Side-chain swaps in a minibinder against a Knr4/Smi1-like protein

The target is a Knr4/Smi1-like domain-containing protein from Gammaproteobacteria.

Target sequence: MSNLIKDLEHLLEKLPIDYKNALLSGSVFEADFKDDEEHWYSPFILWSKEEVESYQPDYGSELSSYLAIGSNGGGETYLLNLIDESVSVCDLIAGKDSLEYVAQNYSELLALLNN

Starting binder sequence: NERDEELLRALMEAFEEYINGEMSSDEFYHELLQIYRQAEDNEDLRRLVKFLRDFAPVLYRARRRRRRR

Backbone model:
């Protein structure tokens, strides 16, 4: 488990193609969600490969199929489910009960963002 | 105890680096998470971590506004 998290090379074949392409192209960015025009509450920040490798939490068994791919700037972490490709957001300090569905896959997540 | 004192010092140093702009929001949250996990028997320290976690997005959004001007 830990060596998979520290080296994404072992996961490349398991990554959803849309996220894999972003990772391989070196995509990093920060964007607001389309429905957040009044406030700066919850940007999406896409992590670089190095950040993904550095910031993987110890999930325990309940979140073991997830890969952390980004954040909202400090409090919530975006998790990609490697089994069904969905993206959720979670406050890892609060734990798994804070897990909330965001999008069916990475491409749909991007469609929610102002870009 | 000595471990808890070391964790509190690490927490306050990370917070100082964060408010001074020397540490990114993601670096700071990662530090908070690590300290939180190590402080499992210290509810006061865990409560402080949660308080500082709630503060981080406020500073992040303020800094975003300055960069976007």
């Amino acid at each position: 488990m830990s060596n998979l998290i520290k080296d994404l090379e072992h996961l490349l074949e398991k990554l959803p193609i849309d996220y894999k392409n972003a990772l391989l192209s070196g995509s990093v960015f920060e964007a607001d969600f389309k429905d957040d025009e009044e406030h700066w509450y919850s940007p999406f920040i896409l992590w670089s490969k190095e950040e993904v490798e550095s910031y993987q939490p110890d999930y325990g068994s309940e979140l073991s199929s997830y890969l952390a791919i980004g954040s909202n700037g400090g409090g919530e972490t975006y998790l990609l489910n490697l089994i069904d490709e969905s993206v959720s957001v979670c406050d890892l300090i609060a734990g798994k009960d804070s897990l909330e569905y965001v999008a069916q896959n990475y491409s749909e997540l991007l469609a929610l963002l102002n870009n | 105890n000595e471990r808890d004192e070391e964790l509190l010092r690490a927490l306050m140093e990370a917070f100082e680096e964060y408010i001074n702009g020397e540490m990114s929001s993601d670096e700071f949250y990662h530090e908070l998470l690590q300290i939180y996990r190590q402080a499992e028997d210290n509810e006061d320290l865990r409560r402080l971590v949660k308080f500082l976690r709630d503060f981080a997005p406020v500073l992040y959004r303020a800094r975003r506004r300055r960069r976007r001007r």

All structures and binding outcomes described here are computed predictions, not measurements.

1. The first mutant is R37K+R53A. In the starting binder, the initial baseline, R37 on helix 2 hydrogen-bonds to the backbone of target D58, while R53 on helix 3 forms a salt bridge with target D91 and rests against I93. In this binder, the pair is predicted to leave binding about the same. K37 forms a salt bridge with target D58, and A53 only grazes the surface. Either the D91 bridge is dispensable or the new one offsets its loss. The baseline stays.

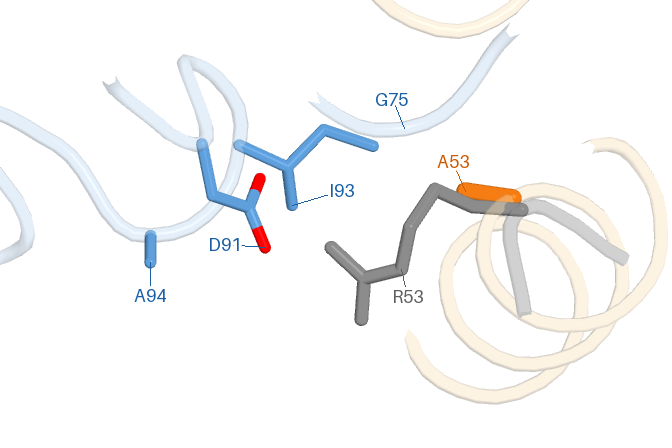
R53A near target G75, D91, I93 and A94, with the old side chain gray, the new one orange and target residues blue. Only one of the repeated predictions is pictured each time, with dashes for its possible hydrogen bonds; the text goes by what most predictions agree on, which may be fewer bonds.

2. In E27N+Y29G+P57N+R61Y, the most engaged residue replaced is Y29 on helix 2, which lies against target G74, G75 and I93 and hydrogen-bonds to D91 and the L92 and I93 backbone. Binder R61 contacts target W40 and Y41, while binder E27 and P57 make only glancing contact. Our model estimates that the swaps diminish binding, and they are dropped. N27, N57 and Y61 all find contacts, but G29 holds none. Losing the aromatic ring is a plausible cause, though it is not tested alone.

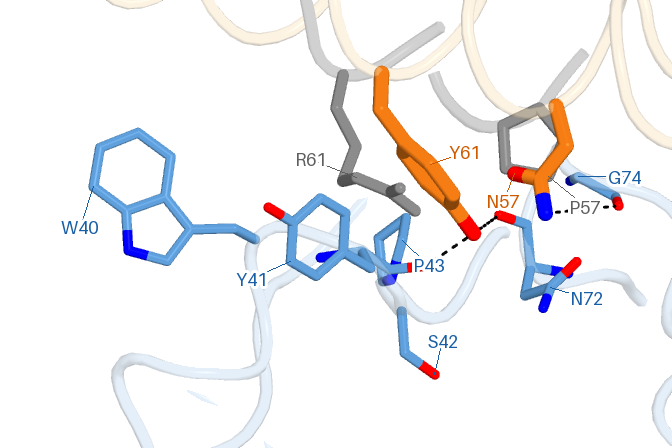
R61Y and P57N near target W40, Y41, S42, P43, N72 and G74.

3. R53Y alone replaces the arginine that pairs with target D91. Its predicted effect on binding is strongly unfavorable, and the baseline stands. Y53 sits against target G75 and I93 and bonds to the G75 backbone, but binder Y29 loses its hydrogen bonds to target D91 and L92, and binder D54 comes near the like-charged D91. Since alanine is tolerated here in mutant 1, the bulky ring seems a likelier problem than the missing charge.

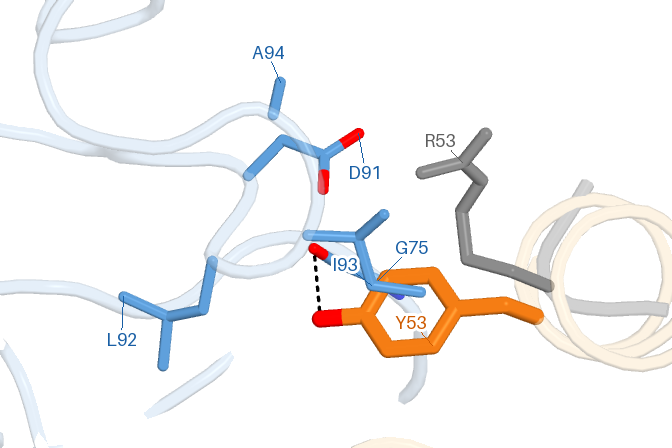
R53Y near target G75, D91, L92, I93 and A94.

4. R53H+R64Y replaces two helix 3 arginines, the first paired with target D91 and the second with target E30 and D32. Introduced into the baseline, the swaps produce a predicted gain in binding and are carried forward. The binder shifts, H53 contacts target G75 and I93 and bonds to the G75 backbone, and Y64 has no stable partner. These contacts closely resemble those of R53Y and do not explain the gain. The smaller ring may fit better, but neither swap can be credited alone.

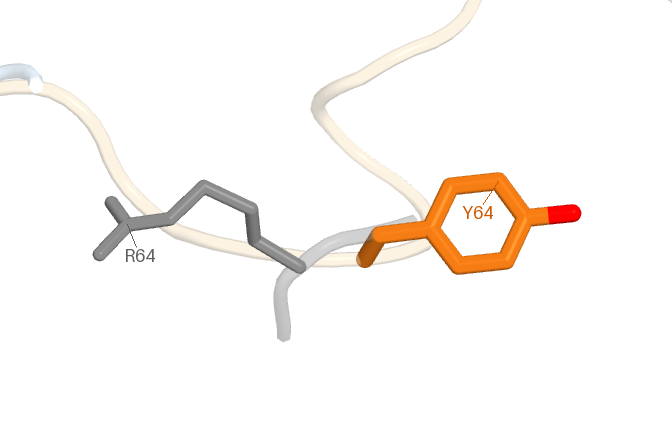
R64Y, with the old binder laid onto the new pose and no target residue close enough to draw.

5. D26I+L33V+R61L+R67A alters both contacting helices. Binder D26 hydrogen-bonds to target W47 and S71, and binder L33 lies against target P57, L92 and I93; the two arginines now touch little or nothing. With these swaps, the complex is expected to form less readily, so they are not kept. In a shifted pose, I26 still meets target W47 and Y55, but its side chain cannot hydrogen-bond, and the shorter V33 reaches only target L92. Either loss could account for the result.

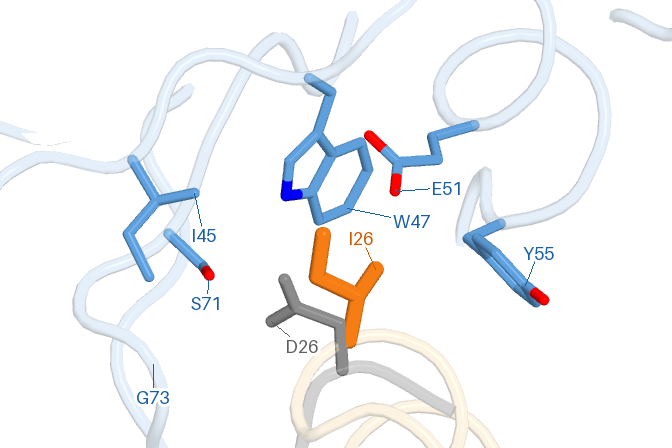
D26I near target I45, W47, E51, Y55, S71 and G73.

6. Y29H changes the ring that now covers target G73, G74 and G75. In this binder, the swap does not appreciably alter predicted binding, and tyrosine stays. The pose moves, H29 covers target G74 and G75, and binder H53 trades its hydrogen bond to target G75 for one to D91. Glycines leave the backbone exposed, so this patch may accept several kinds of flat ring.

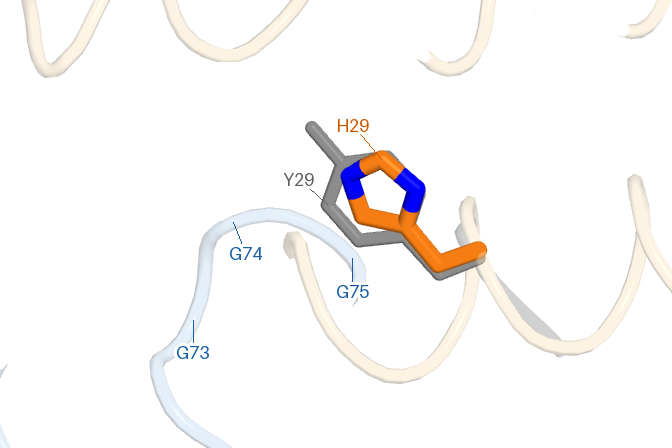
Y29H near target G73, G74 and G75.

7. D26P+K50F+R61K+R68A replaces the aspartate bonded to target W47 and S71, along with three helix 3 residues. K50 leans on target I93, R68 contacts target W40 and Y41, and R61 has no lasting partner. Our model estimates that the swaps greatly diminish binding, and the baseline is retained. No reliable pose emerges, so new contacts cannot be assigned. Proline removes the hydrogen-bonding side chain and may disturb helix 2, but the other swaps could also contribute.

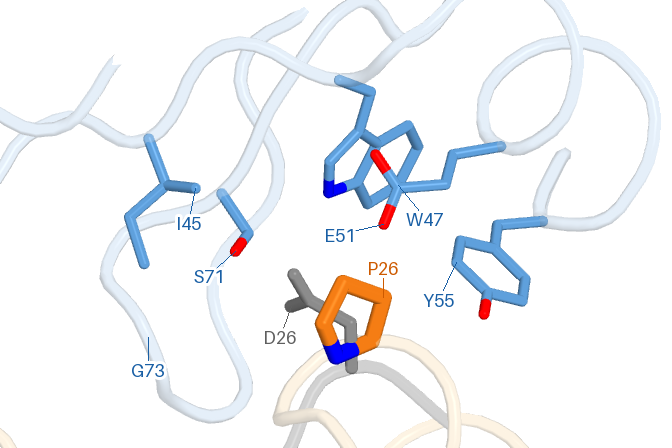
D26P near target I45, W47, E51, Y55, S71 and G73.

8. The next mutant is H30S+H53L+R67Y+R68E. Binder H30 rests on target Y55, H53 on target G75 and I93, and R68 on target W40 and Y41, while R67 skims the surface. The computed effect on binding is strongly unfavorable, and the mutant is set aside. The binder again cannot be placed with confidence. Losing both histidines, or adding a glutamate against an acidic target, might be responsible.

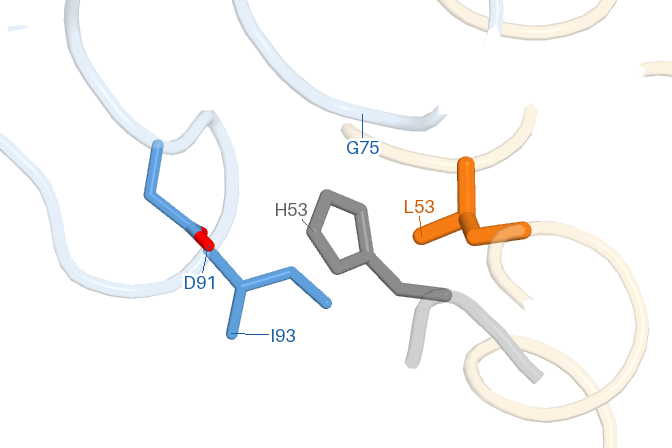
H53L near target G75, D91 and I93.

9. Y29F+H53Y changes two binder rings, Y29 over target G73 to G75 and H53 against target G75 and I93. Introduced into the baseline, the pair produces a large loss in predicted binding and is dropped. The binder moves, F29 covers only target G74, and Y53 keeps the contacts histidine had. Tyrosine at 53 is the likelier cause, given its effect alone in mutant 3.

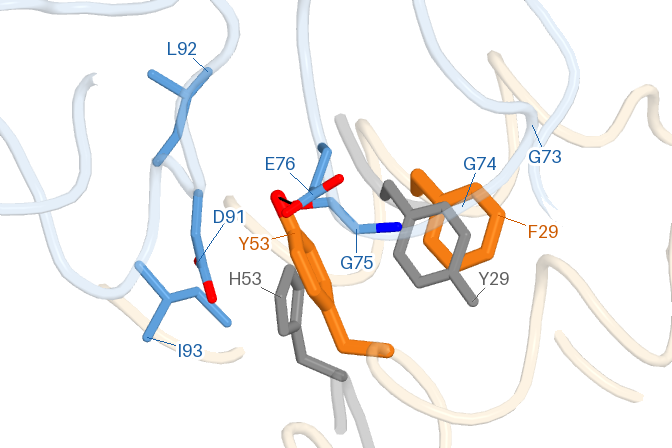
H53Y and Y29F near target G73 to E76 and D91 to I93.

10. S24K+Y29F+R61H+R68K combines the phenylalanine swap with one loop and two helix 3 swaps. Beforehand, S24 brushes target Y55, Y29 covers the target glycines, R61 is unengaged and R68 contacts target W40 and Y41. With these swaps, the complex is expected to form more readily, and the mutant becomes the baseline. F29 covers all three glycines, K24 just reaches target E51, and H61 and K68 have no stable contacts. Binder D26 is no longer close to target E51, so reduced repulsion may help, though no swap is isolated.

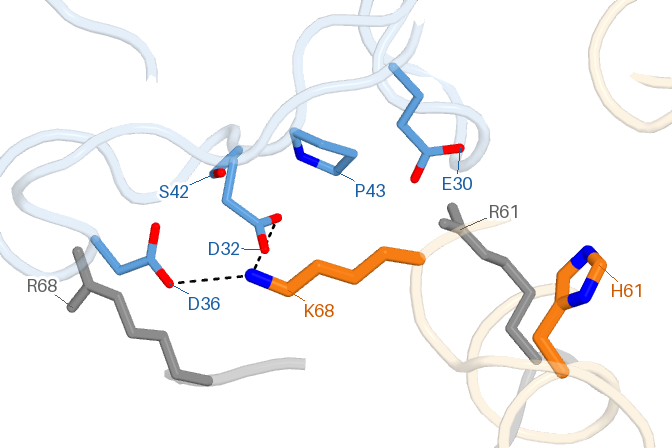
R68K and R61H near target E30, D32, D36, S42 and P43, with the old binder laid onto the new pose.

11. H53R restores the starting residue in place of the histidine bonded to the backbone of target G75. In this binder, the swap reduces predicted binding, so H53 stays. The pose shifts, and R53 regains the salt bridge with target D91 and touches I93, but loses G75. A compact ring appears to suit this site better, even when arginine offers a charge pair.

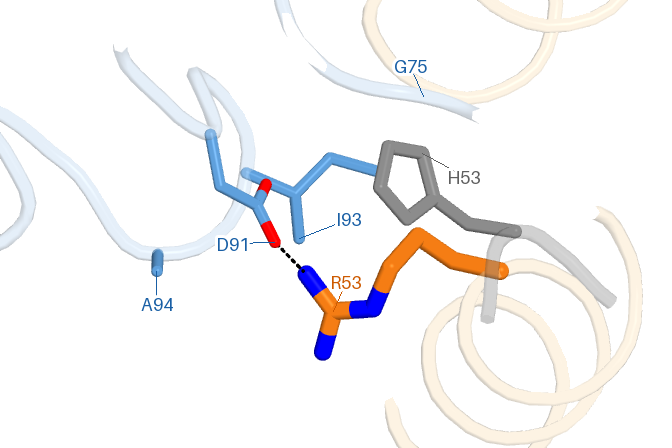
H53R near target G75, D91, I93 and A94.

12. E27D+L33R+Q34R+P57K makes three swaps on helix 2 and one on helix 3. E27 touches target Y55, L33 lies against target P57, L92 and I93, Q34 has no regular partner, and the binder's own P57 meets target G74. Our model estimates that the swaps boost binding, and all are carried forward. In a shifted pose, R33 hydrogen-bonds to the backbone of target D58, Y59 and L92 and forms a salt bridge with E62. K57 bridges target E76 and D91, D27 bonds to target Y55, and R34 hardly makes contact. Long, positive side chains reaching the target's acidic groups probably drive the gain, though their shares are unknown.

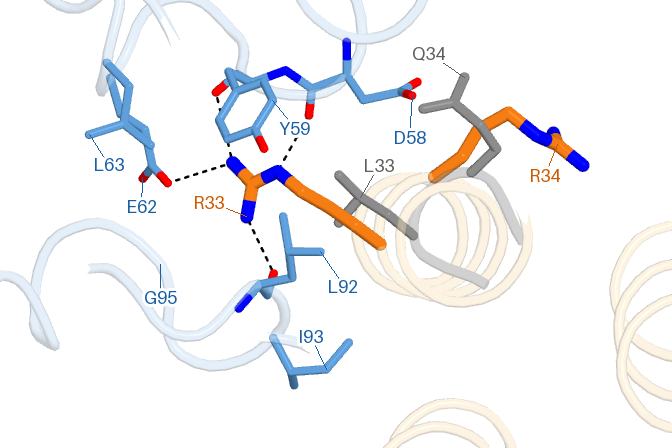
L33R and Q34R near target D58, Y59, E62, L63, L92, I93 and G95.

13. Y60A removes a helix 3 ring that lies against target N72, G73 and G74. The predicted effect on binding is favorable, making this the new baseline. A60 scarcely reaches the target, but binder H61 gains hydrogen bonds to the backbone of target E38 and H39, and binder R65 forms a salt bridge with E38. The small side chain may let the end of helix 3 settle onto that loop.

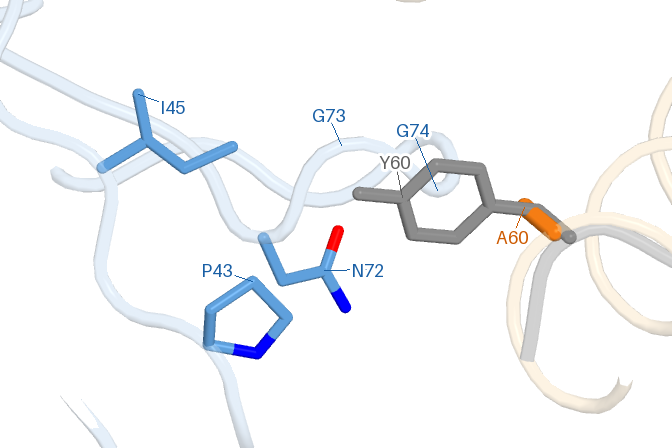
Y60A near target P43, I45, N72, G73 and G74.

14. D27N neutralizes the helix 2 aspartate that hydrogen-bonds to target Y55. Introduced into the baseline, it produces essentially no change in modelled binding, and D27 stays. N27 makes the same bond, suggesting that the charge matters little here.

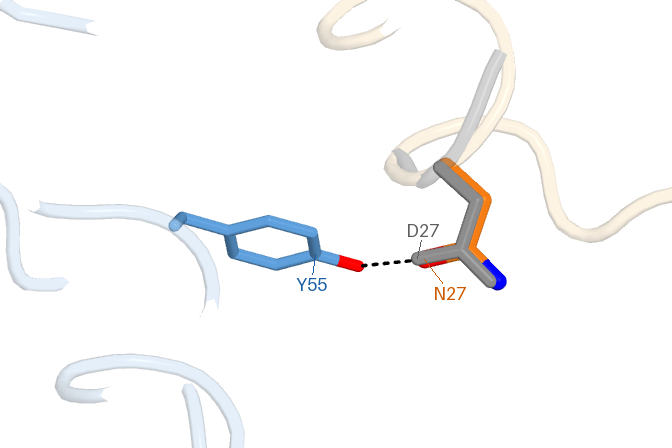
D27N near target Y55.

15. D26E+Y64L lengthens the acid bonded to target W47 and S71 and replaces Y64, which by now hydrogen-bonds to target D32 and rests against H39, S42 and P43. With these swaps, the complex is expected to form far less readily, and neither is kept. E26 preserves both hydrogen bonds, although binder S25 and F29 lose contact with target G73. L64 retains only target P43. The lost tyrosine contacts, a nudge to helix 2 from the longer acid, or both may be responsible.

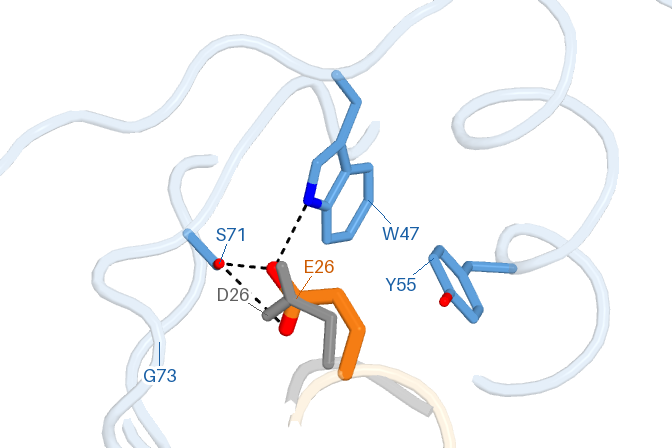
D26E near target W47, Y55, S71 and G73.

16. R37K, now alone, replaces the helix 2 arginine bonded to the backbone of target D58. In this binder, it leaves predicted binding about the same, and R37 stays. K37 only skims target D58, Y59, G60 and E62, and binder R65 loses its bridge to target E38. As in mutant 1, either basic residue seems acceptable.

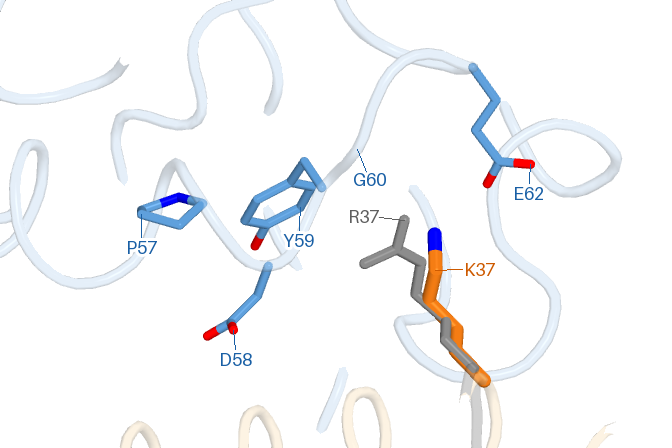
R37K near target P57, D58, Y59, G60 and E62.

The best design is mutant 13, which is predicted to bind far better than the start and has a confidently modelled interface. It carries S24K+E27D+Y29F+L33R+Q34R+R53H+P57K+Y60A+R61H+R64Y+R68K.

Final binder sequence: NERDEELLRALMEAFEEYINGEMKSDDFFHELRRIYRQAEDNEDLRRLVKFLHDFAKVLAHARYRRRKR

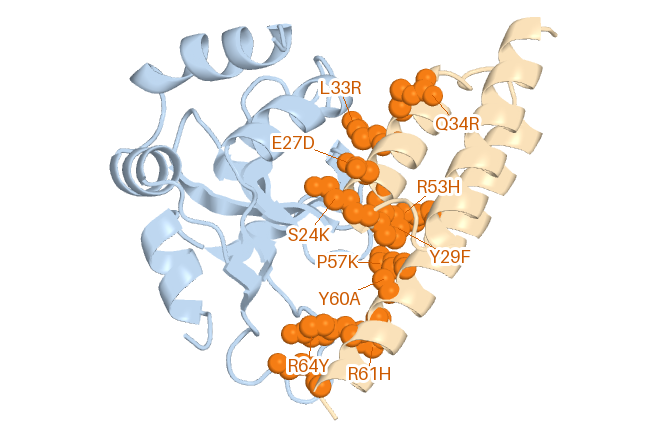
The final complex, with the target pale blue, the binder pale orange and side chains that differ from the start as orange spheres.

On binder helix 2, the predictions favor aspartate at 26 to hydrogen-bond with target W47 and S71, a flat ring at 29 over target G73 to G75, and arginine at 33 to reach target E62 and nearby backbone. H30 lies against target W47, Y55 and Y59. Position 27 accepts aspartate or asparagine, and 37 accepts arginine or lysine.

On helix 3, they favor histidine at 53 beside target I93, lysine at 57 between target E76 and D91, and a small residue at 60. Binder H61 and Y64 then engage the target loop from E38 to P43, while binder R65, R67 and K68 pair with target E38, E30 and D32. Of these helix 3 preferences, only H53 and A60 are supported by single swaps.

The predictions argue most directly against tyrosine at 53 or 60, and against giving up H53 for an arginine salt bridge. Less certainly, because the swaps come in groups, they disfavor replacing D26, removing the ring at 29, and putting leucine at 64.